The target is a group 1 truncated hemoglobin from bacteria, and the binder is a 75-residue minibinder.

Target sequence: MATAEQTLYDRVGGEAGIERFVDAFYGRVLGDPELAPFFEGTSMDRLRNMQQEFFGAALDGPIRYGGRSLTEVHAGRGIEVRHFARFVEHLLETLQGEGLDEDDVYEIIARVNTYVDQITGQGSIGA
Starting binder sequence: SRRKEIIREMMESSREAVQEAIRRASKKDKPIQEELRAVLAEMSEVEEKYDRGEISDREALKEFLMLSFIVQFLQ

Predicted complex (target, then binder):
């Protein structure tokens, strides 16, 4: 059987793998006193589901992300550049803690970046 | 290396996305256009530092993802 190659989705362990690192990532973010206030009042189950869908879509999983832009969700909450920096650092540290090959960690970050750019550059193509 | 190619492709993709966002904002949302141009300038500075070996692969990835989130936030 010819396999082109495992997708990033498969290499992170698919749905179960994404669930694991989203839980770990979420734990880091909510444990950060600089970031936790931005999530106050948010349903924890809804937030977890949104992030699982986002990462699944970014890694070409079977689920499409139908969520709104970060701007629409967090508008008016006083987010600054340093908060984005901390958010990204937690993501990178979480992935590095998942036992993934270091090159795969970097490829995941690049793929997430490209997905964010696609959402931004095309305004959520209706396709 | 594979890692360097991944990072360079990411950087090129991000610059192109911001340039497109600038074109869309050009005559309608001037304050947003100015913010996007500032992000593009920062991306160029990060890329120059990376090319000179002044920042690591890890830092370059982190900076670009942060900047891409900021661009999405501005939209």
């Amino acid at each position: 059987m010819a396999t082109a190659e495992q997708t990033l989705y498969d290499r992170v362990g698919g749905e179960a793998g994404i669930e694991r690192f989203v839980d770990a990532f979420y734990g880091r973010v909510l444990g950060d006193p600089e970031l936790a206030p931005f999530f106050e009042g948010t349903s924890m189950d809804r937030l977890r589901n949104m992030q699982q869908e986002f990462f699944g879509a970014a890694l070409d999983g079977p689920i499409r992300y139908g969520g709104r832009s970060l701007t629409e969700v967090h508008a008016g909450r006083g987010i600054e550049v340093r908060h984005f920096a901390r958010f990204v650092e937690h993501l990178l540290e979480t992935l590095q803690g998942e036992g993934l090959d270091e090159d795969d960690v970097y490829e995941i970050i690049a793929r997430v970046n490209t997905y964010v750019d696609q959402i931004t550059g095309q305004g959520s193509i209706g396709a | 290396s594979r890692r360097k190619e991944i990072i360079r492709e990411m950087m090129e993709s991000s610059r192109e996305a911001v340039q497109e966002a600038i074109r869309r904002a050009s005559k309608k949302d001037k304050p947003i256009q100015e913010e996007l141009r500032a992000v593009l300038a920062e991306m160029s500075e990060v890329e120059e530092k990376y090319d000179r070996g002044e920042i690591s692969d890890r830092e370059a990835l982190k900076e670009f993802l942060m900047l891409s989130f900021i661009v999405q936030f501005l939209q």

Every structure and binding effect described here was computed by a model, not measured, and experiments might show something different.

The first candidate combined two changes on the binder's helix 3, L61I+S68E. In the starting design, L61 lay against the target's Y106, I109 and A110, while S68 hydrogen-bonded to the target's N113 and D117 and touched V116. The pair was predicted to weaken binding greatly, so the starting design remained the baseline. Neither new side chain could be placed reliably, which leaves no contacts to compare. One plausible problem is that E68 would bring a negative charge close to D117, but the two changes were not separated.

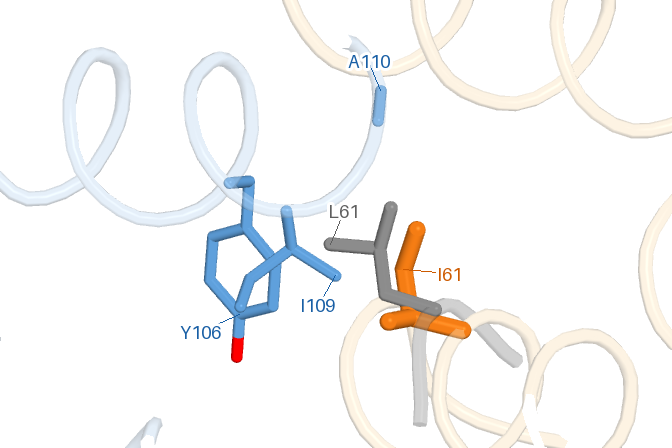
Close-up of L61I, with the old side chain in gray, the new one in orange and the target's Y106, I109 and A110 in blue. Throughout, dashed lines are the polar contacts of just the one model drawn; some don't hold up in repeat predictions, and the text doesn't count them.

The next candidate carried S13Y, on helix 1. S13 made only slight contact with the target's T114 and D117. With tyrosine there, the binder was predicted to bind more tightly, and S13Y was carried forward into the baseline. Y13 lay against T114, D117 and Q118 and hydrogen-bonded to Q118. Elsewhere, the binder's D57 now touched Y106 and the backbone of R58 hydrogen-bonded to it, while R24 lost its hydrogen bond to the backbone of T120. The likely gain is that a large aromatic side chain with a polar hydroxyl covers a surface that serine was too small to use.

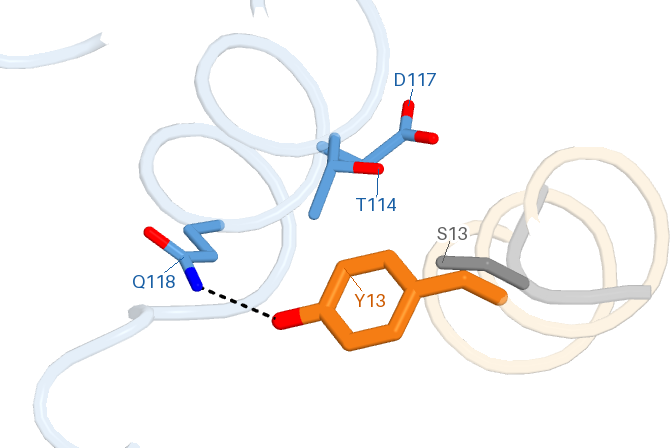
Close-up of S13Y beside the target's T114, D117 and Q118.

K62E reversed a charge on helix 3. K62 formed a salt bridge with the target's E89 and rested against V88 and L92. Predicted affinity fell, and the baseline was unchanged. E62 still touched V88 and L92, but the salt bridge was gone. The neighboring R58 also lost its salt bridge with E89 and its hydrogen bond to Q96, though it gained contact with Y106. Placing a negative side chain near the negative E89 probably cost binding through repulsion as well as the lost attraction.

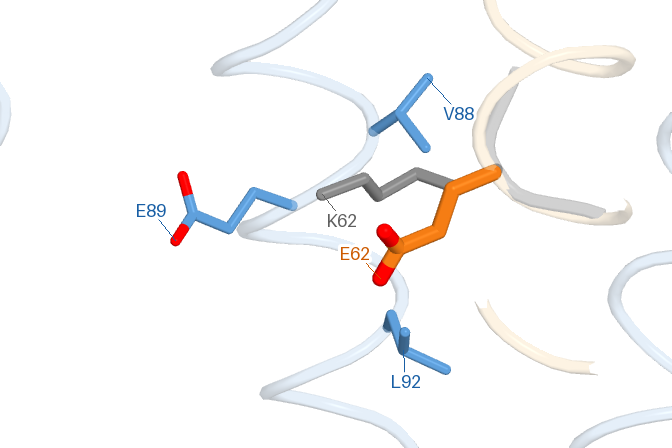
Close-up of K62E beside the target's V88, E89 and L92.

Then came a pair, M10L+D57R. M10, on helix 1, packed against the target's A110 and N113; D57, at the start of the helix 3 segment that meets the target, touched Y106. This candidate was predicted to bind far more weakly and was not kept. The model gave no dependable position for either new side chain, so the contacts do not explain the drop, and the pair alone cannot say which change mattered.

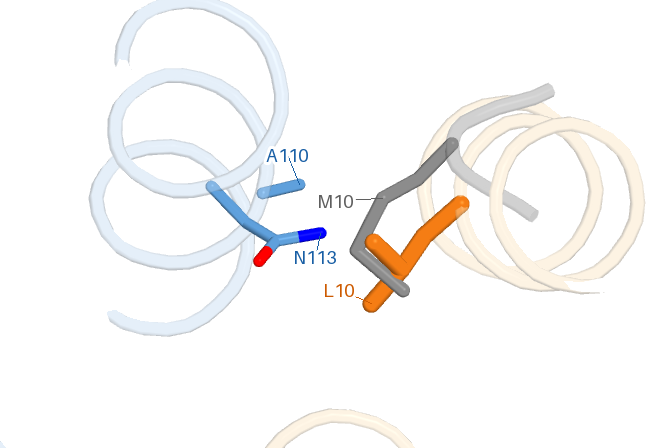
Close-up of M10L beside the target's A110 and N113.

L61Y returned to the helix 3 position that faces Y106, I109 and A110, this time as a single change. It was predicted to diminish binding severely, and the baseline stood. Y61 kept its contacts with Y106 and I109 but lost A110, and the backbone of the binder's L65 no longer hydrogen-bonded to N113. Tyrosine is considerably larger than leucine, and the extra bulk probably did not fit this close contact.

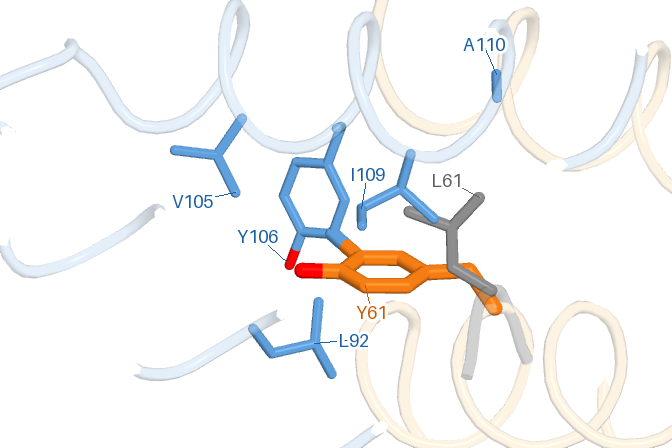
Close-up of L61Y near the target's L92, V105, Y106, I109 and A110.

Q72P fell near the end of helix 3, where Q72 touched the target's S69 and V116. The candidate was predicted to bind far more weakly, so glutamine stayed. P72 had no trustworthy placement. Proline lacks the backbone hydrogen that helices use for their internal hydrogen bonds, so it may have disturbed the helix itself as well as the local contacts.

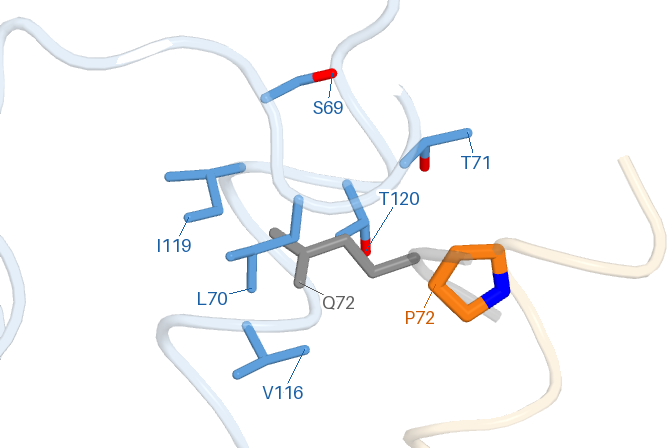
Close-up of Q72P near the target's S69, L70, T71, V116, I119 and T120.

F69L trimmed a large side chain on helix 3. F69 sat among the target's L70, F84, F87, V88 and V116. The change was predicted to boost binding, and it joined S13Y in the baseline. L69 kept all of those neighbors except V88 and added T71. R24 regained its hydrogen bond to the backbone of T120, and R58 now packed against Y106, although its backbone hydrogen bond to that residue was lost. Leucine is smaller but still greasy, so it probably suits this nonpolar site with less crowding.

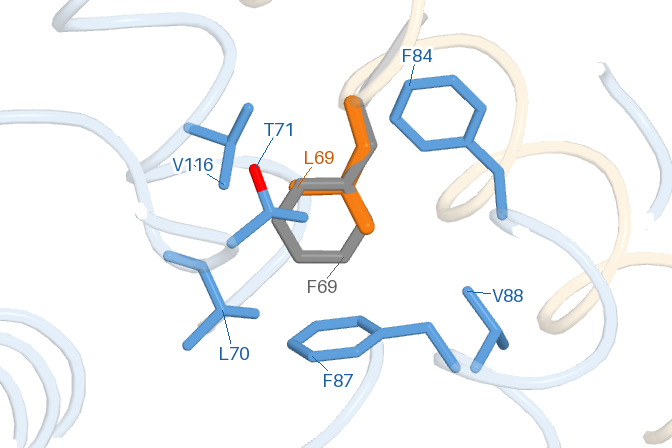
Close-up of F69L among the target's L70, T71, F84, F87, V88 and V116.

The next candidate replaced two arginines, R24F+R58H. R24, on helix 1, hydrogen-bonded to the backbone of the target's T120 and touched Q122. R58, on helix 3, formed a salt bridge with E89, hydrogen-bonded to Q96 and packed against L92 and Y106. Predicted affinity fell, and both arginines were retained. F24 touched only S124, while H58 kept L92 and Y106 but lost its polar partners, E89 and Q96. Losing those charged and polar interactions is the likely cost, though the share due to each change is unknown.

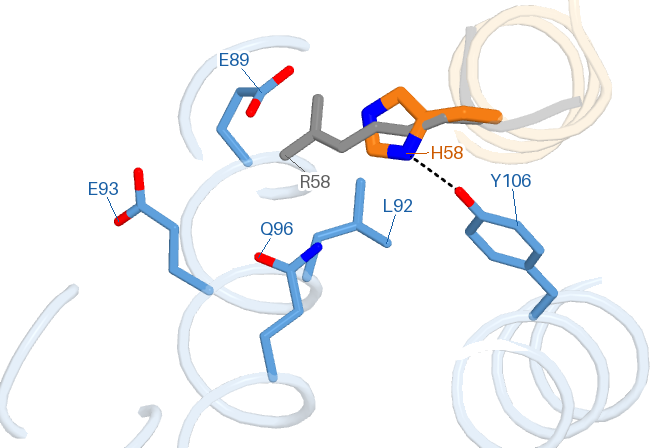
Close-up of R58H beside the target's E89, L92, E93, Q96 and Y106.

M10L was then tried alone, at the helix 1 position packed against the target's A110 and N113. Binding was predicted to be much weaker, and methionine stayed. L10 still reached N113 but not A110. The binder's R2 gained contact with D103, and I6 and I7 with Y106, while Y13 lost Q118, S14 lost its hydrogen bond to D117 and A17 lost its contact with D117. Methionine is longer than leucine, which may be why it fills this spot better. In this baseline, then, M10L was harmful by itself, though that does not show whether D57R also did harm in the earlier pair.

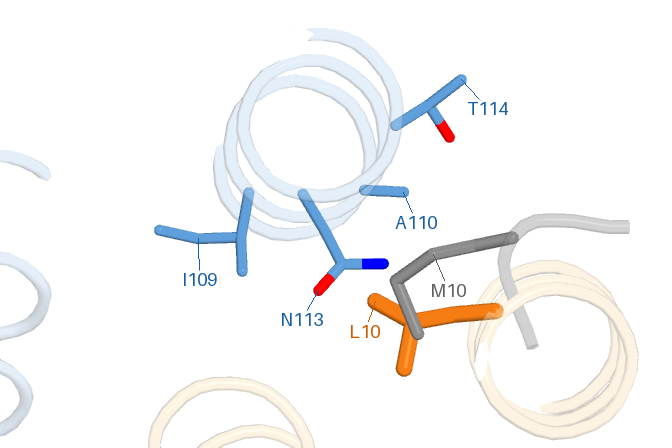
Close-up of M10L near the target's I109, A110, N113 and T114.

F64H+L69Y changed two helix 3 positions. F64 made only slight contact with the target's N113, whereas L69 packed against L70, T71, F84, F87 and V116. The pair was predicted to reduce binding greatly, and neither change was kept. H64 touched N113 no more than before, and Y69 held on to F84 alone. New contacts from I7 to Y106, from the backbone of R58 to Y106 and from Q72 to T120 did not rescue the candidate. A bulkier, more polar side chain at position 69 probably suits this greasy site poorly, but the pair does not rule out a cost from F64H.

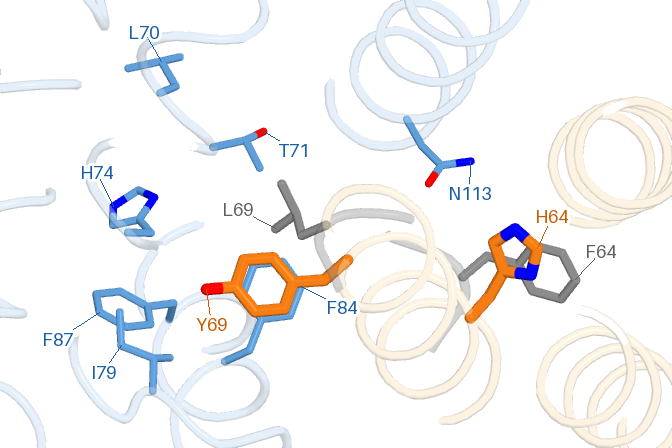
Close-up of F64H+L69Y near the target's L70, T71, H74, I79, F84, F87 and N113.

S14R was placed on helix 1, where S14 hydrogen-bonded to the target's N113 and D117. Predicted affinity dropped sharply, and serine remained. R14 could not be positioned with any certainty. Its positive charge might have been expected to suit D117, so the size of arginine is the likelier difficulty.

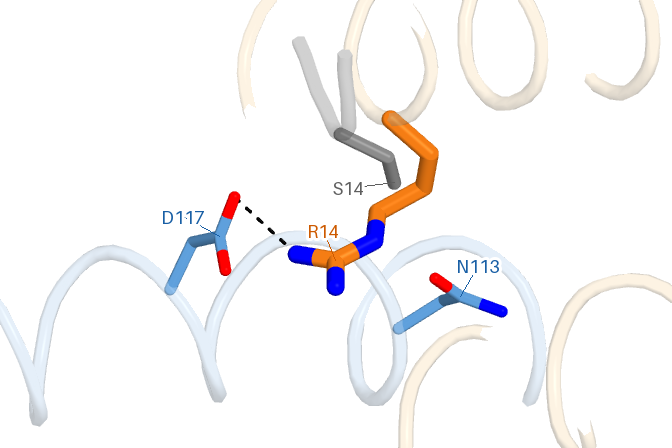
Close-up of S14R beside the target's N113 and D117.

M66A shortened a helix 3 side chain that packed against the target's V81, F84 and A85. Predicted binding was essentially unchanged, and the baseline kept its methionine. A66 still touched F84 and A85 but lost V81. Other contacts shifted too: R2 gained D103, and I6 and I7 gained Y106, while Y13 lost Q118 and both S14 and A17 lost their interactions with D117. The far end of M66 apparently adds little, or its loss was offset elsewhere.

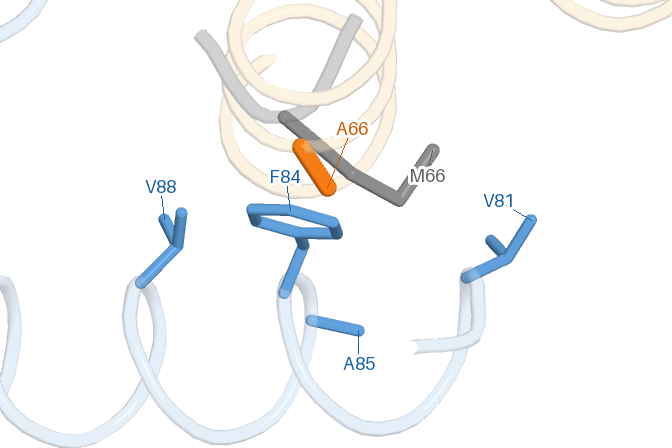
Close-up of M66A near the target's V81, F84, A85 and V88.

S14A tested the same serine, with its hydrogen bonds to the target's N113 and D117, by removing its polar group. The candidate was predicted to bind far more weakly and was set aside. A14 made only faint contact with N113 and D117, and Q72 lost its contact with S69. Alanine's side chain cannot hydrogen-bond, so the lost polar interactions are the probable cause.

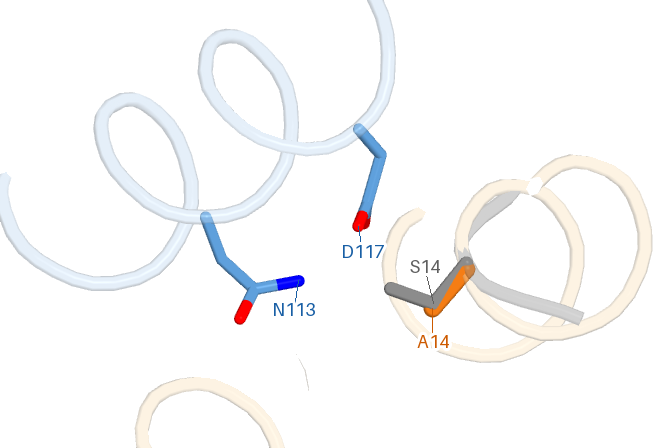
Close-up of S14A beside the target's N113 and D117.

S14N put a somewhat larger polar side chain in the same place, again replacing hydrogen bonds to N113 and D117. Predicted binding was about level with the baseline, which kept serine. N14 hydrogen-bonded to N113 but not D117, while Y13 picked up a hydrogen bond to D117. I6 and I7 gained contact with Y106; Y13 lost Q118, A17 lost D117 and R24 lost the backbone of T120. Asparagine probably held its own because it stays polar without the length of arginine.

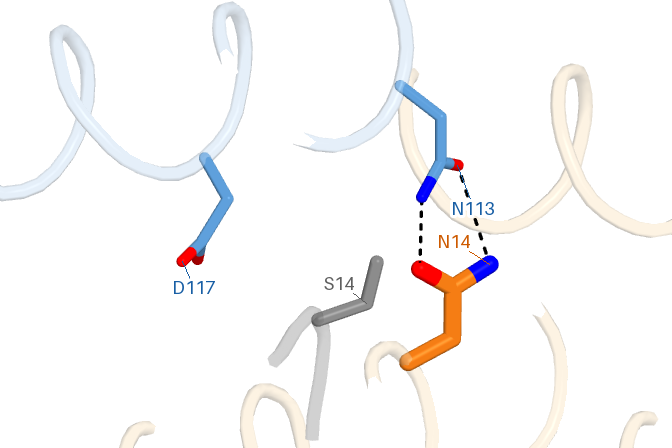
Close-up of S14N beside the target's N113 and D117.

L65W enlarged a helix 3 side chain at the center of several contacts: L65 packed against the target's V88, I109, V112 and N113, and its backbone hydrogen-bonded to N113. The change was predicted to weaken binding greatly, and leucine stayed. W65 still packed against V88, V112 and N113, and its side chain hydrogen-bonded to the backbone of I109. Y13 lost Q118, R24 lost T120 and R58 lost its hydrogen bond to Q96, despite new contacts from I7, Q72 and F73. Tryptophan is probably too bulky for this tightly surrounded position.

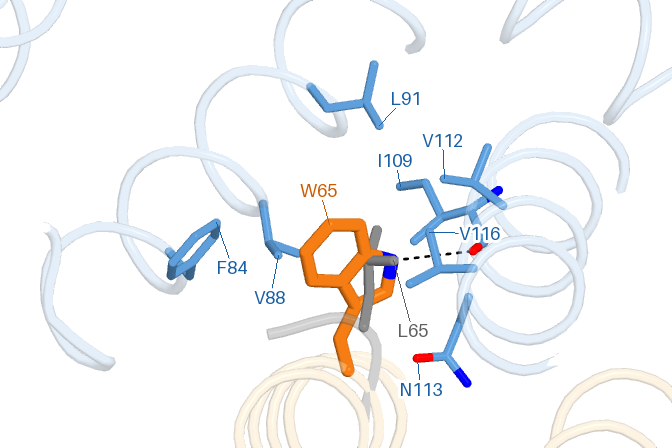
Close-up of L65W near the target's F84, V88, L91, I109, V112, N113 and V116.

E20R+F73Y joined a change on helix 1 to one near the end of helix 3. E20 only grazed the target's G121, while F73 packed against A75, I79 and F84. Together they were predicted to tighten binding, and both entered the baseline. R20 formed a salt bridge with D117. Y73 kept I79 and F84, lost A75 and hydrogen-bonded to the backbone of I79. R2 gained D103, and I6 and I7 gained Y106, whereas Y13 lost Q118, S14 lost D117 and R24 lost T120. An opposite charge facing D117 and an aromatic ring with an added hydroxyl both look favorable, but their contributions were not separated.

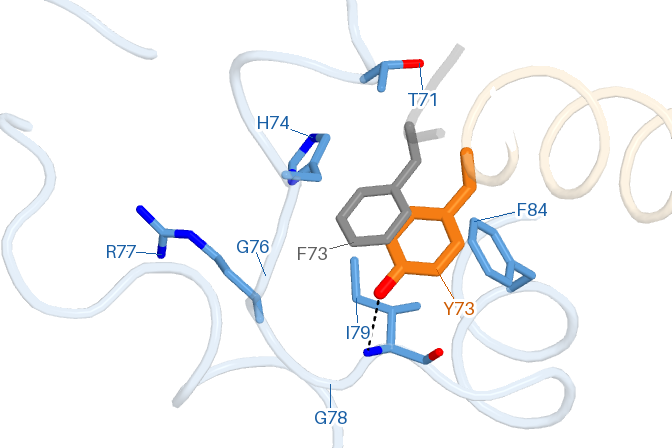
Close-up of F73Y near the target's T71, H74, G76, R77, G78, I79 and F84.

That last candidate was the overall best. It carries S13Y+E20R+F69L+F73Y and is predicted to bind far more tightly than the starting design.

Final binder sequence: SRRKEIIREMMEYSREAVQRAIRRASKKDKPIQEELRAVLAEMSEVEEKYDRGEISDREALKEFLMLSLIVQYLQ

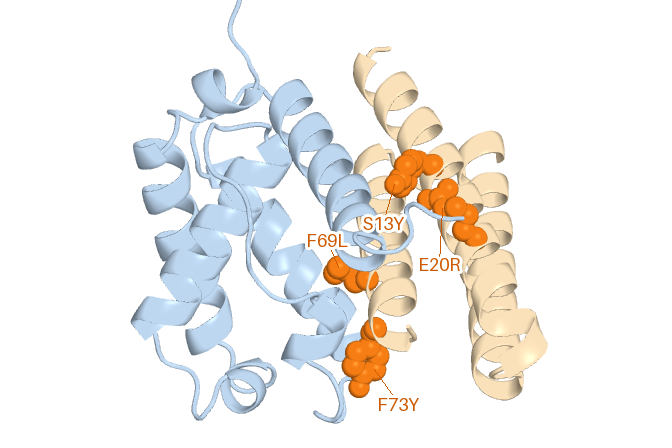
The whole final complex, with the target in pale blue, the binder in pale orange and the side chains that differ from the start as orange spheres.

The predictions favor a binder that sets two helices against this target, each with its own chemistry. On helix 3, the greasy surface around F84 and V116 favors a compact nonpolar side chain at position 69, where leucine did better than phenylalanine. Leucine also looks best at 61 and 65: tyrosine at 61 and tryptophan at 65 were each predicted to be very costly. Position 66 is more forgiving, since alanine did about as well as methionine. At 62, a positive side chain suits E89 and a negative one does not. R58 appears useful for the same acidic residue and for Q96, though its replacement was tested only alongside another change.

On helix 1, methionine at 10 is favored over leucine for reaching A110 and N113. Position 14 needs a small or medium polar side chain facing N113: serine and asparagine were nearly equal, while alanine and arginine were both much worse. Tyrosine at 13 makes good use of the surface around T114 and D117. Arginine at 20, near D117, and tyrosine at 73, near I79 and F84, are promising together, but neither has been shown to help alone.

The main things to avoid are extra bulk at 61 and 65, negative charge facing E89, loss of polarity at 14 and proline at 72. Negative charge near D117 is also a sensible thing to avoid, though the evidence from S68E is clouded by its partner change.